Target: DUF6894 domain-containing protein from Sphingomonas sp. BK235; the sequence may be one domain of it.

Target sequence: MALRFFHLRGVDEVLDQTGCEVDGLDIVRSTALRAARDVMSGDVREGKLDLRLRIDVETQDGAVIYSLPFARAISLFKNAEAA

Starting antibody, heavy and light chains: VH: EVKLEESGAELVRPGASVTLSCAASGYKFSNLIMHWVKQPPVGGLEWIGTLNARLSITAYNQNFKGRATLTADKSSSTAYMELRSLTSEDSAVYYCTRIKETKDPREYRAGLNYWGQGTSVTVSS VL: DIQMTQSPSSLSASLGGKVTITCQSSQDIGKSLGWYQHKPGKGPRLLIHYASTLQPDIPSRFSGSGSGRDYSFSISNLEPEDTATYYCLQGYSSEFTFGAGTKLELK

Predicted structure:
């Protein structure tokens, strides 16, 4: 169990001031994925999706131990040209 | 100028629930982070919990675990705190508060810059 | 959770004087500590963050210091407006903890 901070970073920044007690790297990764998708879901409702964002997971000492770009959190399927 | 406007005074009965609101204004509200603090009539300030609504991350004081729920509505820039199973010990003034934007969140964690005016809750039989 | 022991619980002091308030944490909190002023009928006011960093618009007669488990807050050249209750807050752990508060009265 360790305290981990899940920050939104990139062209926008929302810092996690509270942290989560998590048990292992698998939980870190699943928590980051959920956080990224929650952000994207809210942003899509406002008509935007910015894949330049990421979730950085930090230790209490400020070391980044995992980084999840939004582009790796979803799959995009596009038409070559929208009519 | 950042402003936090809290909901009005509440008079409730023991065992009931109350939901307090905190509307934020004065800047573009893409990052909804809110702390809640209790001021009982006797005794000092007590931190209740924190919500980061954009990241869906919460933390709670153990004294309020299972009784407090923090939520937010991003479209109205409003944070909410529900307190359940109220007793006379919950009679207090409740503040919403938040940190300003910073690049050093660990150093600024105890730096709660903006405060609401407080909401009085009275629990009486 | 982290316990915060704030001393003294109350103080009485003269205008122009100096007071010192302390907070001791139950473990090292890495200077993750803020000092707050709270007056009746108003919300709390942040004076100092990160143990020693003075907020903008707070007079330099307010100061903070400390590290590890031991932290101090001082007000010099006391003015009538300084009558208030003062709190420390630790933000190191997942649960934040206020000290019990110090009530300052000026004679």
């Amino acid at each position: 169990m360790a305290l981990r901070f899940f920050h939104l970073r990139g062209v926008d920044e929302v810092l996690d001031q509270t942290g989560c007690e998590v048990d292992g790297l698998d939980i870190v990764r699943s928590t980051a994925l959920r956080a990224a998708r929650d952000v994207m879901s809210g942003d899509v409702r406002e008509g935007k999706l910015d894949l330049r964002l990421r979730i950085d997971v930090e230790t209490q000492d400020g070391a980044v131990i995992y980084s999840l770009p939004f582009a790796r959190a979803i799959s995009l399927f596009k038409n070559a040209e929208a009519a | 100028e950042v402003k936090l406007e809290e909901s009005g005074a509440e008079l409730v009965r023991p065992g009931a629930s109350v939901t307090l609101s905190c509307a934020a204004s004065g800047y573009k509200f893409s990052n909804l982070i809110m702390h809640w603090v209790k001021q009982p009539p006797v005794g000092g300030l007590e931190w209740i919990g924190t919500l980061n609504a954009r990241l869906s991350i919460t933390a709670y004081n153990q004294n309020f675990k299972g009784r407090a729920t923090l939520t937010a509505d991003k479209s109205s820039s409003t944070a909410y705190m529900e307190l359940r199973s109220l007793t006379s010990e919950d009679s207090a003034v409740y503040y919403c508060t938040r940190i300003k934007e910073t690049k050093d969140p660990r150093e600024y964690r105890a730096g709660l810059n903006y405060w609401g005016q407080g909401t009085s809750v009275t629990v009486s039989s | 959770d982290i316990q915060m022991t704030q001393s003294p619980s109350s103080l009485s002091a003269s205008l122009g004087g100096k007071v010192t308030i302390t907070c001791q944490s139950s473990q090292d909190i890495g200077k993750s500590l803020g000092w707050y002023q709270h007056k009746p009928g108003k919300g709390p006011r942040l004076l100092i963050h990160y143990a020693s960093t003075l907020q903008p618009d707070i007079p330099s007669r307010f100061s903070g210091s400390g590290s590890g488990r031991d932290y101090s807050f001082s007000i010099s050249n006391l003015e009538p407006e300084d009558t208030a209750t003062y709190y420390c807050l630790q933000g190191y752990s997942s649960e934040f903890t206020f000290g019990a508060g110090t009530k300052l009265e000026l004679k």

The structures and binding outcomes described here all come from computation, not from laboratory measurement. Residues are numbered sequentially along each chain.

## Trial 1: heavy 99 and 109

Two substitutions arrive together in the third heavy loop, CDR-H3: I to V at position 99 and R to L at position 109. In the baseline, heavy I99 rests against the target's Q17. Heavy R109 lies along F5 and T18 and hydrogen-bonds to the backbone of Q17 and T18. Is the double variant a stronger binder?

Prediction: No, it's a weaker binder. The baseline stays as it was.

The model doesn't settle on a placement for this variant, so its new contacts can't be read. One plausible cost is that leucine cannot make arginine's hydrogen bonds, but the pair isn't separated here.

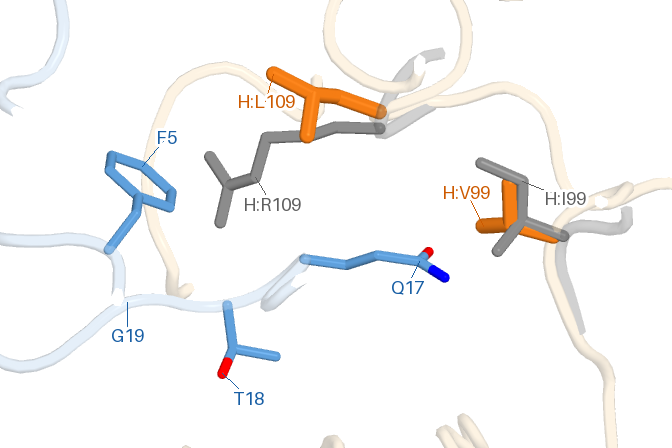
Heavy I99V and R109L near the target's F5, Q17, T18 and G19, with old side chains gray, new ones orange and target residues blue. The close-ups each come from a single predicted structure, whose polar contacts are dashed; the discussion ignores those that don't recur across predictions.

## Trial 2: heavy 50 and light 96

Here T becomes Q at heavy position 50, in CDR-H2, and F becomes T at light position 96, in CDR-L3. Heavy T50 sits against the target's T18, while light F96 has no lasting contact with the target. Classify the double variant as affinity-enhancing, affinity-reducing, or neutral.

Prediction: Affinity-reducing. The baseline is kept.

Heavy Q50 stays on T18 and even adds a hydrogen bond to it. Elsewhere, heavy P105 loses L15 and heavy R106 loses its bond to the backbone of Q60. The larger glutamine may disturb its surroundings, though the light-chain change could equally be responsible.

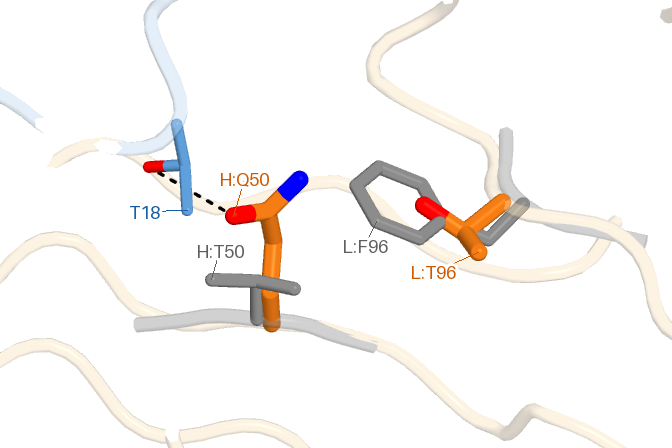
Heavy T50Q and light F96T, with the target's T18.

## Trial 3: heavy 105

A single substitution, P to D at position 105, swaps a rigid, nonpolar residue in CDR-H3 for a charged one. Heavy P105 leans on the target's L15. Would this hurt how the antibody sticks to the target?

Prediction: No, likely no real effect. With nothing gained, the baseline doesn't change.

Heavy D105 keeps L15 and also reaches Q17. Retaining the old contact may be why the charge is tolerated.

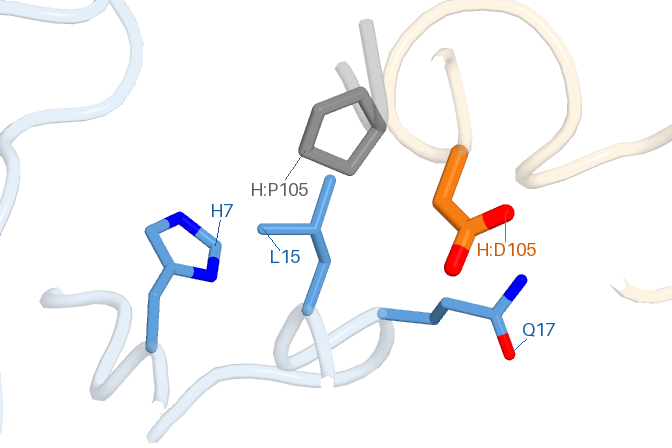
Heavy P105D beside the target's H7, L15 and Q17.

## Trial 4: heavy 57

In CDR-H2, I becomes K at position 57. The isoleucine sits against the target's F6, a greasy side chain on an aromatic one. Summarise the binding consequence of this substitution.

Prediction: Enhanced binding, by a large margin. This variant becomes the new baseline.

Heavy K57 leaves F6 and turns to D16, forming a salt bridge. It also hydrogen-bonds to T18 and to the backbone of G19. Nearby, heavy K28 pairs with D12, heavy N31 bonds to D12, and heavy N52 bonds to the backbone of L15. Some older bonds disappear, including heavy S56 to D38. The likely reason for the gain is charge: a positive side chain suits the target's acidic D16 better than a neutral one.

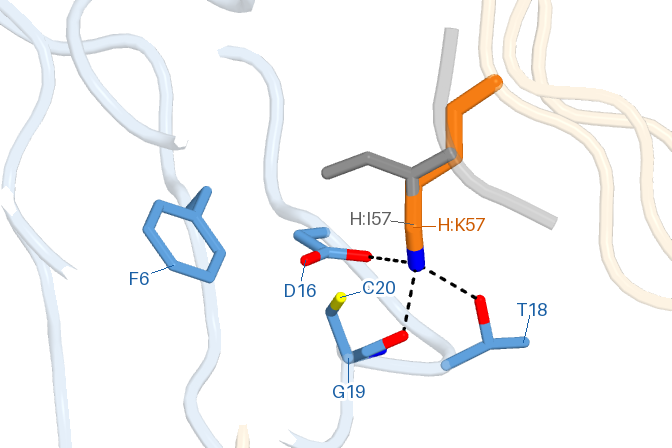
Heavy I57K with the target's F6, D16, T18, G19 and C20.

## Trial 5: heavy 55

Next, L becomes Q at position 55, also in CDR-H2. In the current baseline, heavy L55 lies against the target's D16. Tag the variant with one of: better, worse, tie.

Prediction: Worse. The lysine-57 design remains the baseline.

Heavy Q55 finds a hydrogen bond to the backbone of F6 and touches V39. Its neighbours loosen, however: heavy N52 loses its bond to L15, heavy R54 loses V14, and heavy K57 no longer rests against D16. The new polar contact probably doesn't repay those losses.

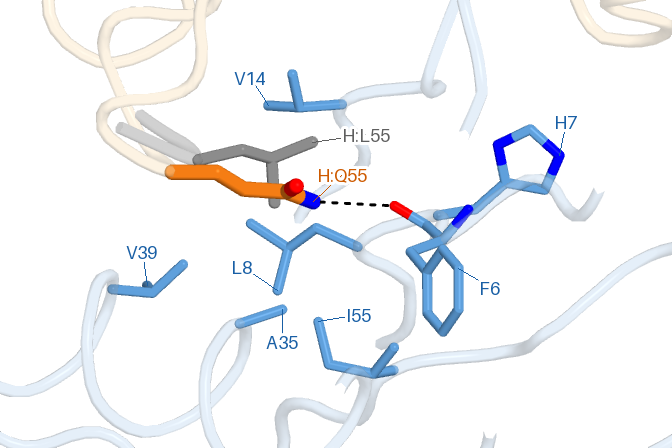
Heavy L55Q among the target's F6, H7, L8, V14, V39 and neighbouring residues.

## Trial 6: heavy 54 and 99

This trial combines R to N at position 54, in CDR-H2, with I to T at position 99, in CDR-H3. Heavy R54 spans L8, V14 and V39 on the target and forms salt bridges with D12 and D43. Heavy I99 sits on Q17. Is the double variant a stronger binder?

Prediction: No, it's a far weaker binder. The baseline holds.

Neither new residue keeps a steady contact, and the whole pose changes. Asparagine is shorter than arginine and uncharged, so it cannot replace the salt bridges. That is a likely contributor, although threonine 99 may share the blame.

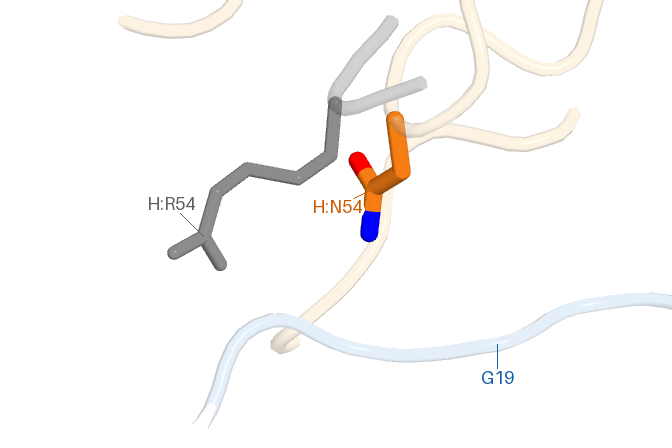
Heavy R54N, with the target's G19 the only target residue drawn.

## Trial 7: heavy 109

Position 109 returns, this time alone and with R changed to D. In this baseline, heavy R109 lies against the target's F5. Classify the variant as affinity-enhancing, affinity-reducing, or neutral.

Prediction: Affinity-reducing, and strongly so. The baseline is unchanged.

Heavy D109 has no steady partner on the target. Heavy T50 also lets go of T18, while light S94 moves onto it. Aspartate is shorter than arginine and carries the opposite charge, which may explain why the contact with F5 is not rebuilt.

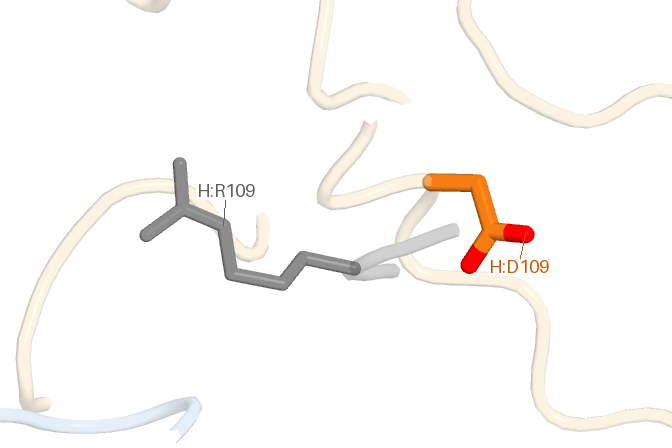
Heavy R109D, with no target residue close enough to be drawn.

## Trial 8: heavy 33 and 57

Two substitutions come together: I to Y at position 33, in CDR-H1, and K to M at position 57, in CDR-H2. Heavy I33 touches the target's V14 and Q17. Heavy K57 holds D16 by a salt bridge and bonds to T18 and the backbone of G19. Would this pair hurt how the antibody sticks to the target?

Prediction: Yes, it's predicted to hurt, and badly. The baseline stays put.

Heavy Y33 looks busy, with a hydrogen bond to D16 and contacts to D16, Q17 and T18. Heavy M57 falls back onto F6. The bonds from heavy K28 and N31 to D12 vanish, as does the one from heavy H35 to Q17. Methionine has no charge to offer D16, a probable part of the loss, but tyrosine's share is unknown.

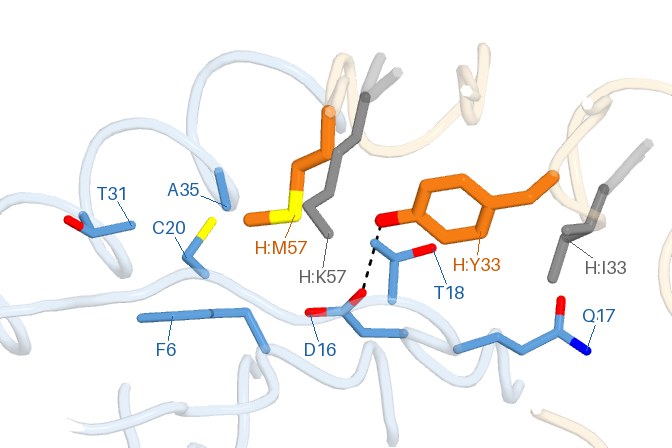
Heavy I33Y and K57M around the target's F6, D16, Q17 and T18.

## Trial 9: heavy 56 and 102

Now S becomes R at position 56, in CDR-H2, and T becomes G at position 102, in CDR-H3. Both old residues are marginal: heavy S56 only grazes the target's D38, and heavy T102 only grazes E13 and L15. Summarise the binding consequence of the double variant.

Prediction: Enhanced binding, a plain improvement. This variant becomes the new baseline.

Heavy R56 now rests firmly against D38, while heavy G102 still just brushes L15. Heavy E101, unchanged itself, gains contact with L15 and a hydrogen bond to Q17. A longer, positive side chain near an acidic residue is a sensible explanation, but the glycine may also contribute.

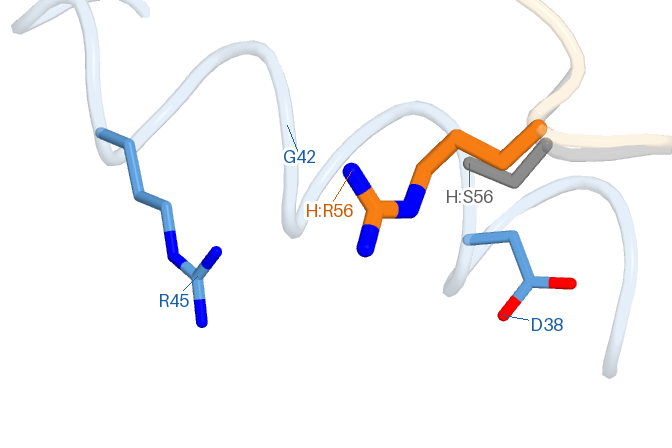
Heavy S56R near the target's D38, G42 and R45.

## Trial 10: heavy 108 and 109

In CDR-H3, Y becomes F at position 108 and R becomes G at position 109. Heavy Y108 has no steady contact with the target; heavy R109 covers F5 and Q17. Tag the double variant with one of: better, worse, tie.

Prediction: Worse. The arginine-56 design remains the baseline.

Heavy F108 moves onto F5, L15 and Q17, while heavy G109 touches nothing steadily. The pose shifts, and heavy K103 gains a salt bridge with E13. Against that, heavy N31 loses D12, heavy I33 loses V14 and heavy H35 loses Q17. Glycine has no side chain to replace arginine's reach, which may matter more than the added aromatic contact.

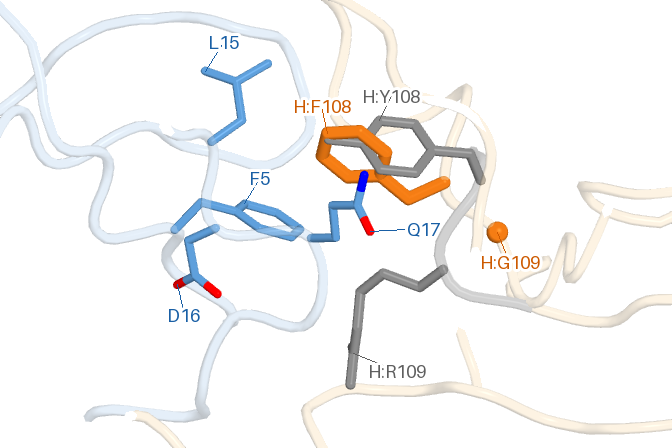
Heavy Y108F and R109G with the target's F5, L15, D16 and Q17.

## Trial 11: heavy 105

Position 105 is revisited with P changed to V. Heavy P105 now sits against the target's H7 and L15. Is the variant a stronger binder?

Prediction: No, it binds about as well. The baseline is retained.

Heavy V105 keeps both contacts and adds F5. Swapping one small nonpolar residue for another probably changes too little to matter.

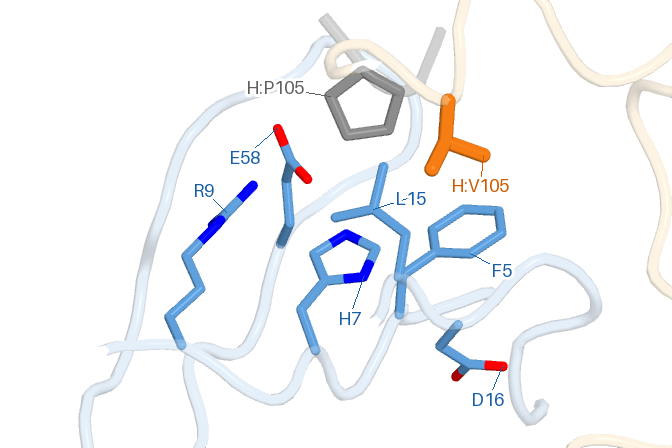
Heavy P105V near the target's F5, H7, R9, L15 and neighbouring residues.

## Trial 12: heavy 34 and 57

M becomes I at position 34, in CDR-H1, alongside K to M at position 57. Heavy M34 has no steady contact with the target, whereas heavy K57 makes its salt bridge to D16 and its bonds to T18 and G19. Classify the double variant as affinity-enhancing, affinity-reducing, or neutral.

Prediction: Affinity-reducing, by a large margin. The baseline survives.

Heavy M57 again settles on F6, and heavy I34 still touches nothing steadily. The pose shifts, costing heavy N31 its bond to D12 and heavy N52 its bond to L15. Losing the charge opposite D16 is again the likeliest reason, though isoleucine 34 isn't ruled out.

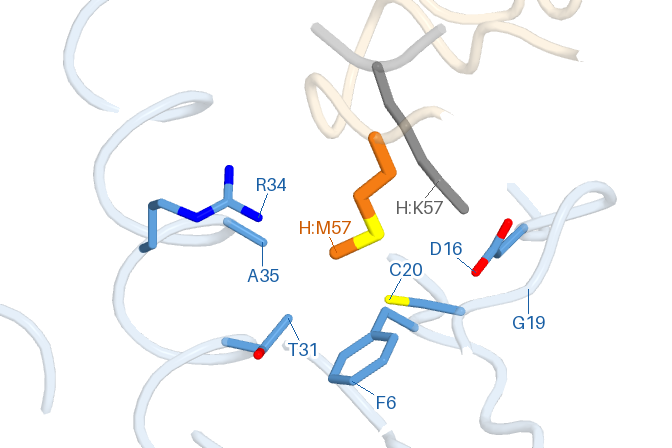
Heavy K57M with the target's F6, D16, G19, C20 and neighbouring residues.

## Trial 13: heavy 52

One substitution in CDR-H2 turns N into D at position 52. The asparagine's side chain hydrogen-bonds to the backbone of the target's L15. Would this hurt how the antibody sticks to the target?

Prediction: Yes, it's predicted to hurt, and by a lot. The baseline doesn't move.

Heavy D52 merely skims V14 and L15. Heavy N31 loses both D12 and V14, and heavy I33 loses V14. The two residues are close in size, so the added negative charge is the likely problem, near a target loop that already holds D12, E13 and D16.

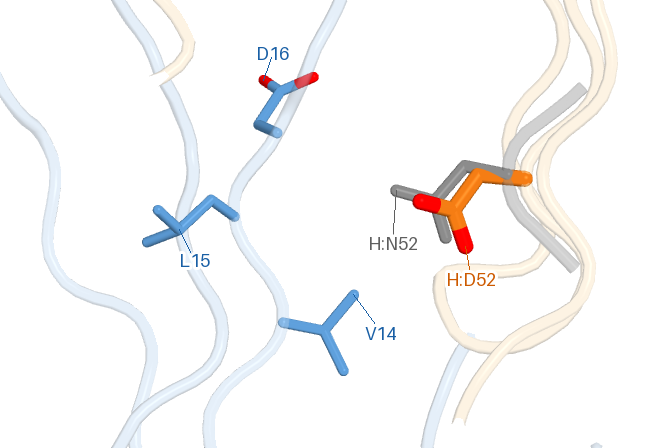
Heavy N52D at the target's V14, L15 and D16.

## Trial 14: heavy 101 and light 92

E becomes I at heavy position 101, in CDR-H3, and Y becomes M at light position 92, in CDR-L3. Heavy E101 touches the target's L15 and hydrogen-bonds to Q17. Light Y92 lies on Q60 and bonds to it through its own backbone. Summarise the binding consequence of the double variant.

Prediction: Unaltered binding. The baseline carries on.

Heavy I101 loses its steady contacts, but light M92 keeps everything light Y92 had. A bond made by the backbone can survive a change of side chain, which may help explain the tolerance at light 92.

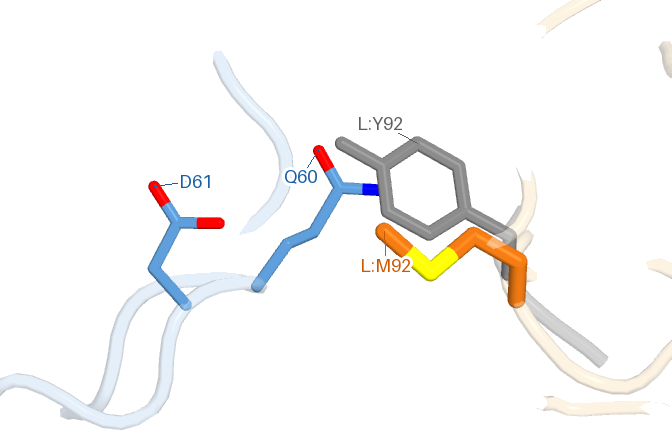
Light Y92M beside the target's Q60 and D61.

## Trial 15: heavy 33 and 100

I becomes V at position 33, in CDR-H1, and K becomes S at position 100, in CDR-H3. Heavy I33 contacts the target's V14 and Q17; heavy K100 has no steady contact. Tag the double variant with one of: better, worse, tie.

Prediction: Tie. The baseline is kept.

Heavy V33 holds Q17 but gives up V14, heavy S100 stays uninvolved, and heavy E101 loses L15. Valine is only slightly smaller than isoleucine and equally nonpolar, which probably keeps the effect small.

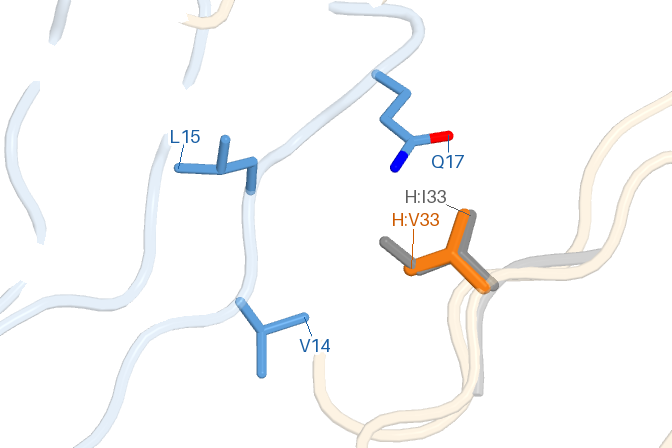
Heavy I33V near the target's V14, L15 and Q17.

## The best design

The overall best is the design from trial 9, carrying heavy I57K, S56R and T102G. It is predicted to bind far better than the starting antibody.

Final antibody, heavy and light chains: VH: EVKLEESGAELVRPGASVTLSCAASGYKFSNLIMHWVKQPPVGGLEWIGTLNARLRKTAYNQNFKGRATLTADKSSSTAYMELRSLTSEDSAVYYCTRIKEGKDPREYRAGLNYWGQGTSVTVSS VL: DIQMTQSPSSLSASLGGKVTITCQSSQDIGKSLGWYQHKPGKGPRLLIHYASTLQPDIPSRFSGSGSGRDYSFSISNLEPEDTATYYCLQGYSSEFTFGAGTKLELK

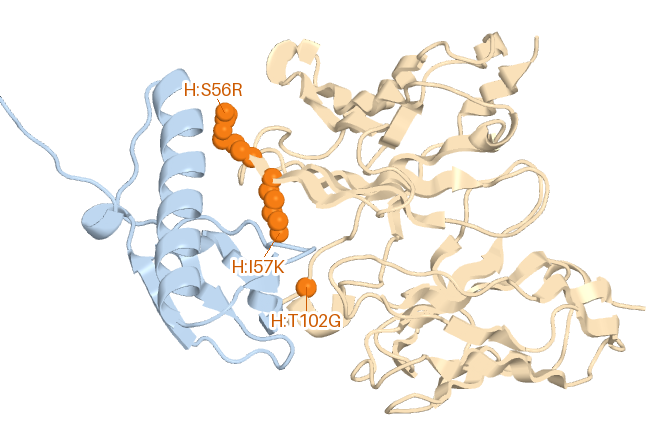
The whole final complex, target pale blue and antibody pale orange, with the side chains that differ from the start as orange spheres.

## What this target wants from a binder

The predictions favor positive charge in CDR-H2, facing the target's acidic residues. Lysine at heavy 57, opposite D16, has the clearest support: gaining it alone helps greatly, and both variants that replace it with methionine fall far behind, though each carries a second change. Arginine at heavy 54, reaching D12 and D43, looks valuable, and arginine at heavy 56 looks helpful beside D38. Both were tested only in pairs.

Around these, the predictions favor asparagine at heavy 52, bonded to the backbone of L15, and leucine at heavy 55. In CDR-H3, heavy 109 wants arginine: leucine, aspartate and glycine all do worse, with aspartate the only one tested alone.

Other positions are more forgiving. Heavy 105 accepts proline, aspartate or valine. Heavy 33 seems content with a nonpolar isoleucine or valine, and light 92 appears to tolerate methionine.

What to avoid, then, is neutralising heavy 57 or placing a negative charge at heavy 52 or 109. A new contact is also no guarantee of better binding: several losing variants gain one while neighbouring contacts fall away.